Target, a DUF7674 domain-containing protein from Sphingobacteriaceae: METKVIKTIREWLPQVIHEQICDDYTALQSLAGYFLQHIHGDEDQQAMAIEAAQIVNILYLNGKLHDKNAIENEFLSIIANEETPKSLKKHLAFFPKELRQVYLKTIIEN

Starting binder, a nanobody: QVQLVESGGGLVQAGGSLRLSCAASGFTSPIYIMYWYRQAPGKEREWVAAISARRGRTEYADSVKGRFTISRDNAKNTVYLQMNSLKPEDTAVYYCYVFSLGDYWGQGTQVTVSA

The predicted pose of the binder on its target:
Amino acid sequence: METKVIKTIREWLPQVIHEQICDDYTALQSLAGYFLQHIHGDEDQQAMAIEAAQIVNILYLNGKLHDKNAIENEFLSIIANEETPKSLKKHLAFFPKELRQVYLKTIIEN
Amino acid sequence: QVQLVESGGGLVQAGGSLRLSCAASGFTSPIYIMYWYRQAPGKEREWVAAISARRGRTEYADSVKGRFTISRDNAKNTVYLQMNSLKPEDTAVYYCYVFSLGDYWGQGTQVTVSA
């Protein structure tokens, strides 16, 4: 049975979902990798990163506690682990307001 | 200059319908997702619905699912919210929201649902 997280990612950004992805954690990890792959590129690549962040924002807004925790641990924490003093401001600029607040909490708590 | 302009709000009886519009203009970056939010008196602004510009996918808050439909006119950068089976608890100011390297909010349109 396909989860709401996997279904949403498949419908909104299918290029992120590969055949071996069968759970929410792996799907969110894949989406984090997609974000990081594109964020430092040209304007077109950055637009792909922005789209990924907005999809995660929708999943967070519509998610139950389990979904919110998965996003924090498997998407936001992965991006936070890649942060440098120079990258943080740029990555924050790509997150909508609600996801931005959650991300800042993730960074502060780590 | 970026503008989001909502229209279509009004007074309606419970069980009735309204259709809201949000026209987006002045964006130099692509608009990927357009959102509806609402704020009832004394409450925090809450998300209602979202639509993907590229793929036409939609998502809804549980409280409106099955009653509200978000749609988009691809030619005009205009998003709509069809609200059916309205309840008094749907009474709120409804806001259009776009994220495009920044937060953009419309000025809002009042929806009032009477018993």

The site is mostly helical. It includes the target's Glu11 and Trp12, a stretch from Glu43 to Asn62, and a patch from Ala93 to Arg100. The nanobody meets it with all three CDR loops and part of its framework.

All structures and binding outcomes here come from computational prediction, and none has been measured in an assay. Numbering is sequential along each chain and follows no antibody scheme. Each variant is compared with its parent, the best design so far.

## Positions 52 and 55

What does S52T/R55P do in CDR2?

Prediction: The modelled interaction gets weaker. Thr52 rests against the target's Trp12, as serine did. Arg55, however, hydrogen-bonded to that tryptophan's backbone and lay against it and Pro14, whereas proline makes no lasting contact. Either mutation could be responsible.

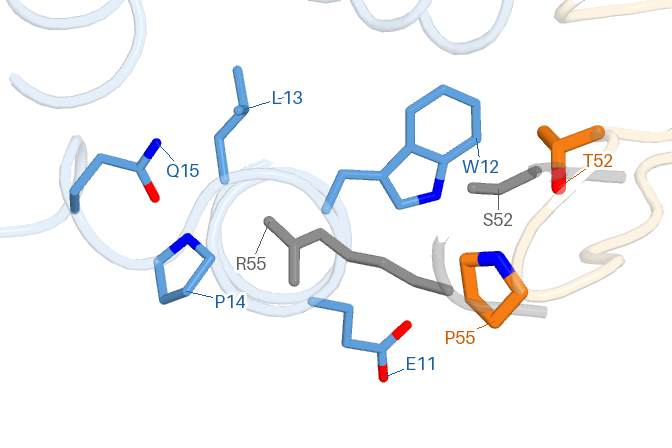
S52T/R55P near the target's Trp12 and Pro14, with old side chains gray, new ones orange and target residues blue. The close-ups each come from a single predicted structure, whose polar contacts are dashed; the text goes by what most predictions agree on, which may be fewer bonds.

## Position 52

How does S52M fare on its own?

Prediction: Binding is expected to be much weaker. Methionine still meets the target's Trp12, but the binder's Arg55 loses its packing against Trp12 and Pro14. The longer side chain may crowd the loop.

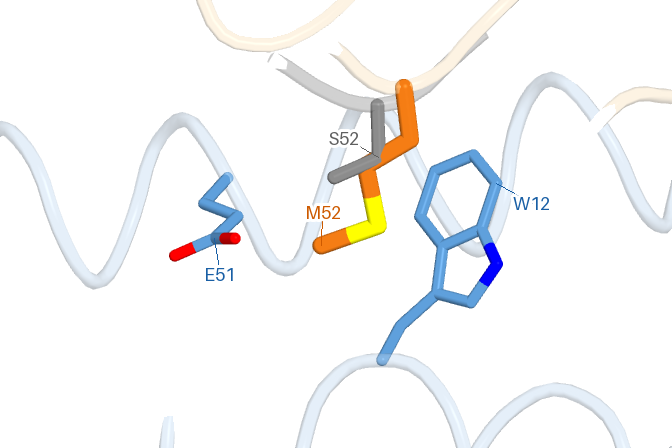
S52M beside the target's Trp12 and Glu51.

## Positions 99 and 101

What follows from F99N/L101K in CDR3?

Prediction: Predicted binding is stronger, and this variant becomes the parent. Phe99 lay against the target's Ile50, Gln54 and Phe94 to Pro96. Asparagine gives up much of that packing but hydrogen-bonds to the backbone of Ala93 and Phe95. Lys101 keeps leucine's contacts with the target's Ile50 and Phe94, adding a salt bridge to Glu43 and a hydrogen bond to Gln46. Both bring polar partners to polar groups, so the credit cannot be divided here.

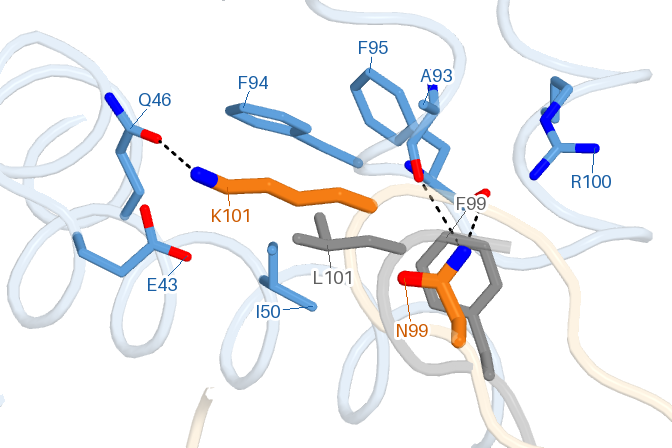
F99N/L101K among the target's Glu43, Gln46, Ile50 and Ala93 to Phe95.

## Positions 32 and 97

What happens with Y32W/Y97N, in CDR1 and CDR3?

Prediction: The modelled interaction gets far weaker. In the parent, Tyr32 leans on the target's Ala47 and Glu51, and Tyr97 hydrogen-bonds to the backbone of the target's Lys97. The variant cannot be placed reliably, so its contacts offer no explanation.

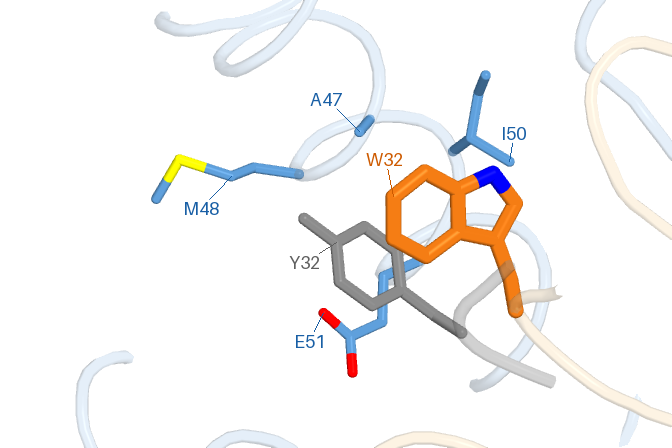
Y32W with the target's Ala47, Met48, Ile50 and Glu51.

## Position 29

How does CDR1 respond to S29F?

Prediction: This mutation is expected to reduce affinity sharply. Serine's hydrogen bond to the target's Glu43 disappears, and phenylalanine finds no stable partner. The binder's Thr28 and Ile31 now reach Glu43, while its Tyr32 and Arg54 lose the target's Glu51, suggesting an unfavorable shift in the pose.

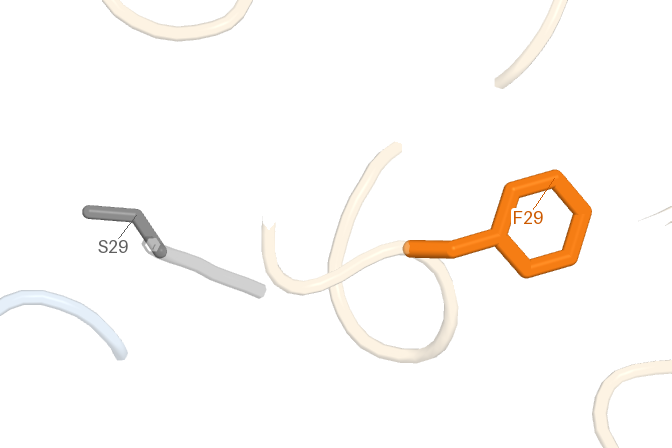
S29F, with the old binder laid onto the new pose and no target residue near enough to draw.

## Positions 52 and 101

What comes of S52I/K101L?

Prediction: Modelled binding is much weaker, with no dependable pose. Leucine cannot make lysine's salt bridge to the target's Glu43, and isoleucine adds bulk beside the target's Trp12. Crowding would fit the S52M result, but this pair does not isolate it.

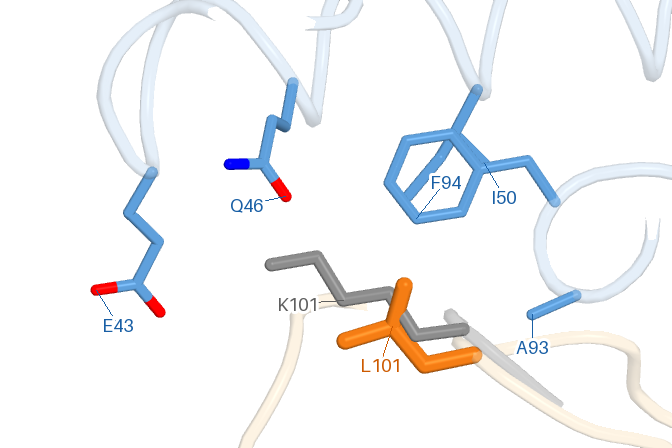
K101L near the target's Glu43, Gln46, Ile50 and Phe94.

## Positions 55 and 57

What is the effect of R55K/R57K in CDR2?

Prediction: Predicted binding is essentially unchanged, and the parent stays. Lys57 lies along the target's Glu11 and Trp12, as arginine did, while Lys55 keeps the contact with Pro14 but loses Trp12. Arginine's particular head group seems dispensable here.

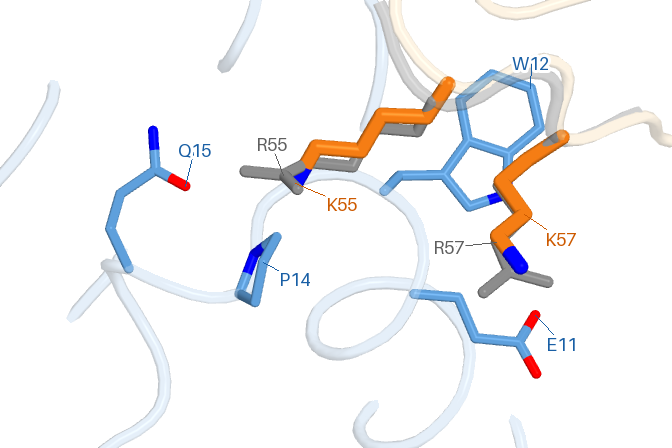
R55K/R57K beside the target's Glu11, Trp12, Pro14 and Gln15.

## Position 57

And R57Q alone?

Prediction: The modelled interaction gets stronger, so Gln57 is carried forward. Glutamine covers the same target residues, Glu11 and Trp12, without a positive charge. Elsewhere, the binder's Pro30 gains contact with the target's Ala47, and its Tyr35 hydrogen-bonds to the target's Asn57. The shorter, neutral side chain may let the binder settle better, though the local contacts do not show why.

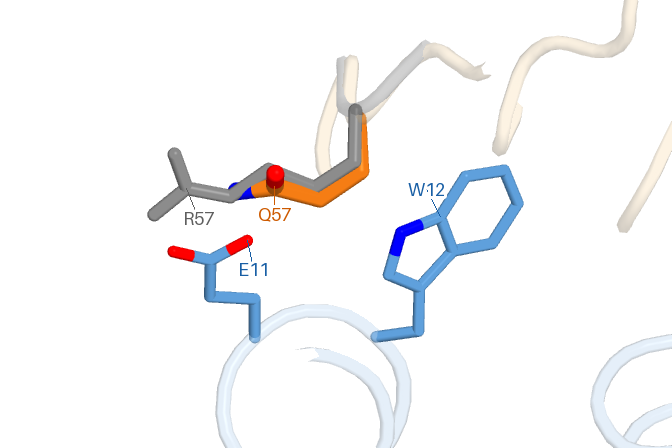
R57Q against the target's Glu11 and Trp12.

## Position 59

Where does E59W lead, at the end of CDR2?

Prediction: It is expected to reduce affinity. Tryptophan preserves packing against the target's Trp12 and Ile58 but loses glutamate's hydrogen bond to Asn62, and the binder's Trp47 loses touch with that asparagine too. The binder's Tyr32 gains contacts, which apparently do not compensate.

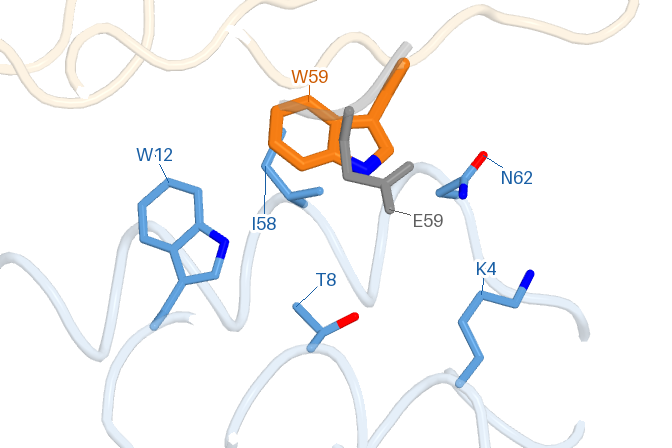
E59W among the target's Lys4, Thr8, Trp12, Ile58 and Asn62.

## Positions 102 and 103

What does G102N/D103S do to CDR3?

Prediction: Predicted binding is far weaker, and no trustworthy pose emerges. The parent's Gly102 makes a backbone hydrogen bond with the target's Ala93, and its Asp103 forms a salt bridge with the target's Arg100. Losing glycine's flexibility, aspartate's charge or both could account for the drop.

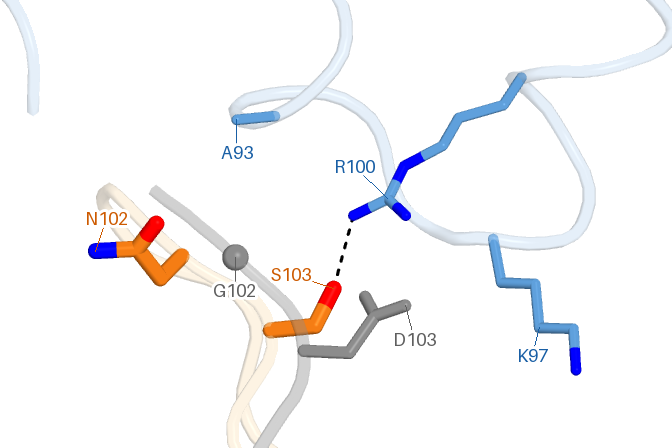
G102N/D103S near the target's Ala93, Lys97 and Arg100.

## Positions 55 and 101

How does R55S/K101L turn out?

Prediction: The pair is expected to enhance affinity, and it becomes the new parent. Ser55 only grazes the target's Glu11 and Trp12, giving up arginine's hydrogen bonds to Trp12 and Gln15. Leu101 trades lysine's salt bridge and hydrogen bond for packing against the target's Glu43, Gln46, Ala47 and Phe94. The binder also gains hydrogen bonds from Tyr60 to the target's Asn62 and from Asn99 to the backbone of Phe94. Neither mutation can take sole credit, but neither positive charge appears essential.

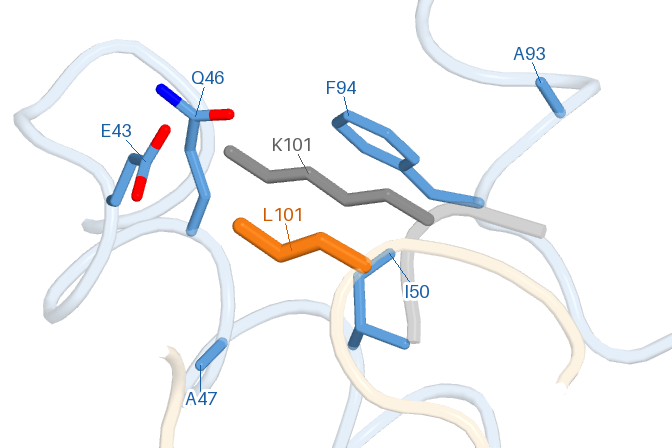
K101L among the target's Glu43, Gln46, Ala47 and Phe94.

## Positions 32 and 54

What about Y32D/R54Y, in CDR1 and CDR2?

Prediction: The modelled interaction weakens greatly. Tyr32 covered the target's Ala47, Met48 and Glu51, whereas aspartate touches only Glu51, a like charge. Tyr54 merely brushes that glutamate, with which arginine formed a salt bridge. Together the mutations probably make a poorer electrostatic match.

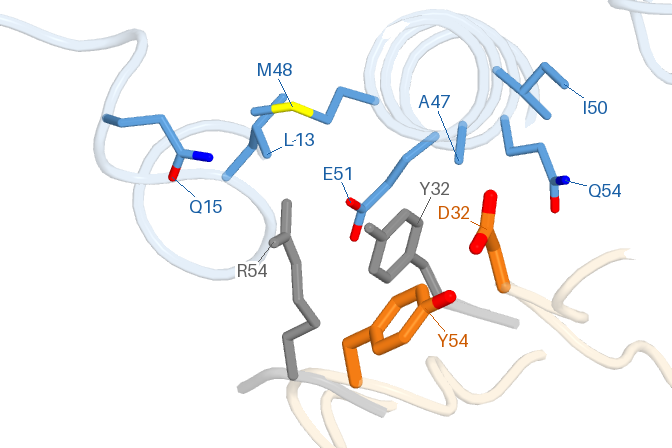
Y32D/R54Y around the target's Ala47, Met48 and Glu51.

## Positions 32 and 101

What results from Y32N/L101M?

Prediction: A large loss of affinity is expected. Asn32 hydrogen-bonds to the backbone of the target's Ala47 and still touches Glu51, but lacks tyrosine's packing on Ala47 and Met48. Met101 gains the target's Ile50 while leaving Glu43 and Ala47. Reduced coverage of this helix may be the cost, from either mutation.

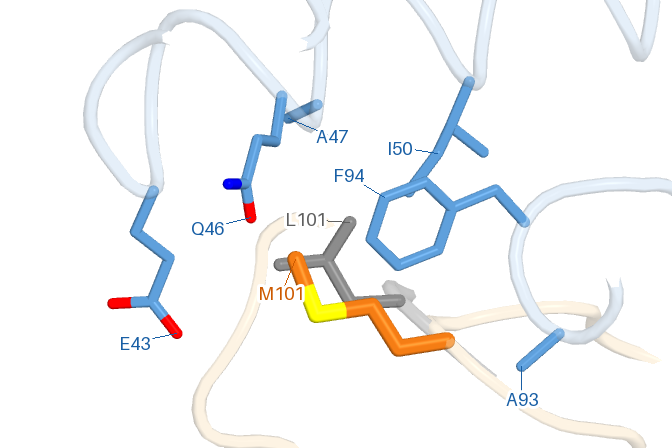
L101M near the target's Gln46, Ile50 and Phe94.

## Positions 29 and 101

How does S29D/L101F compare?

Prediction: Predicted binding is weaker. Ser29 scarcely touched the target's Glu43, and aspartate now puts a negative charge close to it. Phe101 meets the target's Ile50 and Phe94 but loses leucine's contacts with Glu43, Gln46 and Ala47. Repulsion and altered packing are both plausible causes.

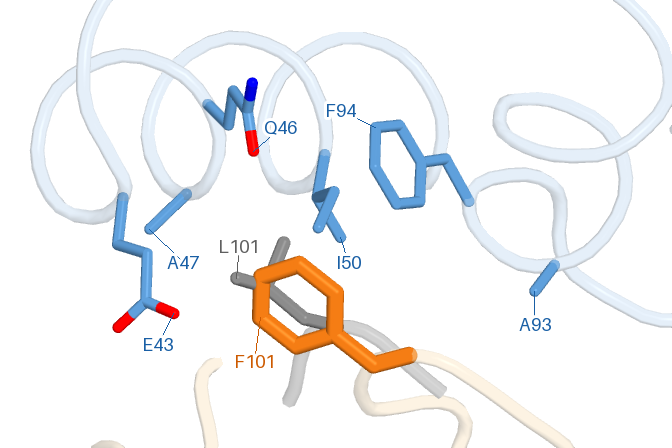
L101F with the target's Glu43, Ala47, Ile50 and Phe94.

## Position 102

What does G102V change in CDR3?

Prediction: The modelled interaction gets weaker. Glycine lightly touched the target's Ala93 and Phe94, while valine holds no consistent contact. The binder's Asn99 also loses its hydrogen bond to the backbone of Phe94, so a branched residue may distort the loop.

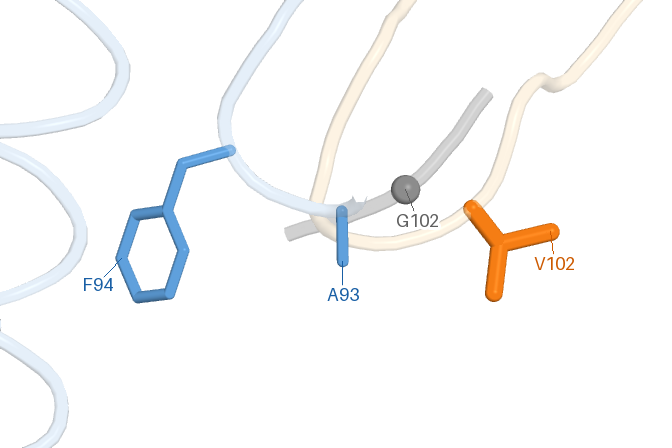
G102V near the target's Ala93 and Phe94.

## Position 33

What is the outcome of I33M in CDR1?

Prediction: Predicted binding is much weaker. Methionine touches the target's Trp12 and Gln54 just as isoleucine did, so its own contacts do not explain the loss. The binder's Pro30 loses the target's Ala47, and Tyr32 loses Met48 and Glu51, hinting that the branched isoleucine helps position CDR1.

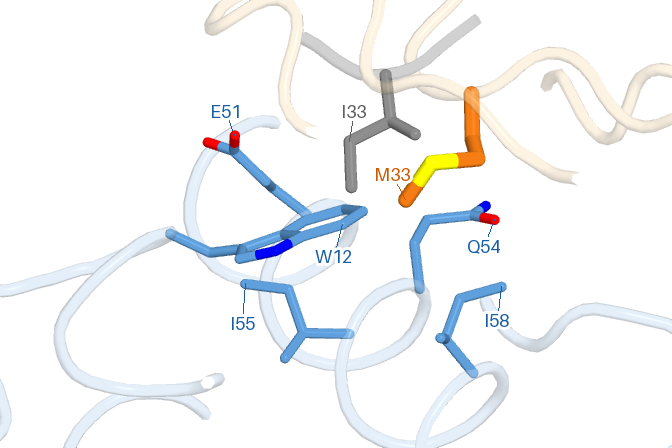
I33M among the target's Trp12, Glu51, Gln54 and Ile58.

## The resulting design

The best design overall is the R55S/K101L variant: QVQLVESGGGLVQAGGSLRLSCAASGFTSPIYIMYWYRQAPGKEREWVAAISARSGQTEYADSVKGRFTISRDNAKNTVYLQMNSLKPEDTAVYYCYVNSLGDYWGQGTQVTVSA

It differs from the start by R55S/R57Q/F99N, with position 101 back to leucine. Its predicted binding is far stronger than the start's, and its interface is modelled with confidence.

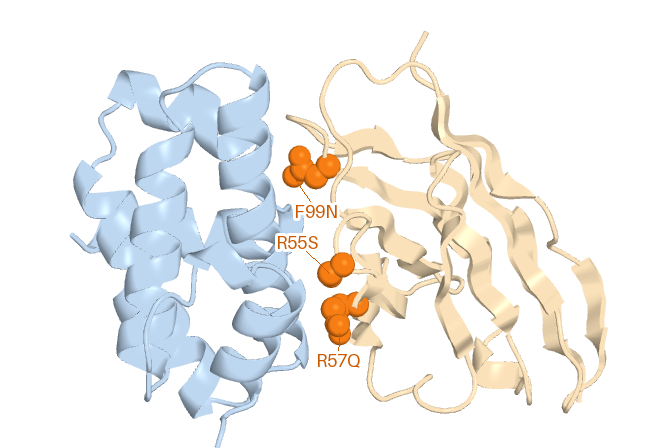
The final complex, with the target pale blue, the binder pale orange and side chains that differ from the start as orange spheres.

## What the target wants

Around the target's Trp12, the predictions favor branched Ile33, small Ser52 and neutral Gln57, and they accept serine at binder position 55. Along the helix from Glu43 to Glu51, they favor aromatic Tyr32 and aliphatic Leu101, with positive Arg54 facing Glu51, although these positions were only changed in pairs.

Near the target's Ala93 to Arg100, the preferred CDR3 offers Asn99 for backbone hydrogen bonding, flexible Gly102 and acidic Asp103. The binder's Glu59 hydrogen-bonds to the target's Asn62 and pairs with Lys4. The binder's Tyr35, Tyr37, Trp47 and Ala50 supply further contacts but were never varied.

The predictions disfavor added bulk at binder positions 29, 52, 59 and 102, methionine at 33 and, less certainly, acidic residues facing the target's Glu43 or Glu51.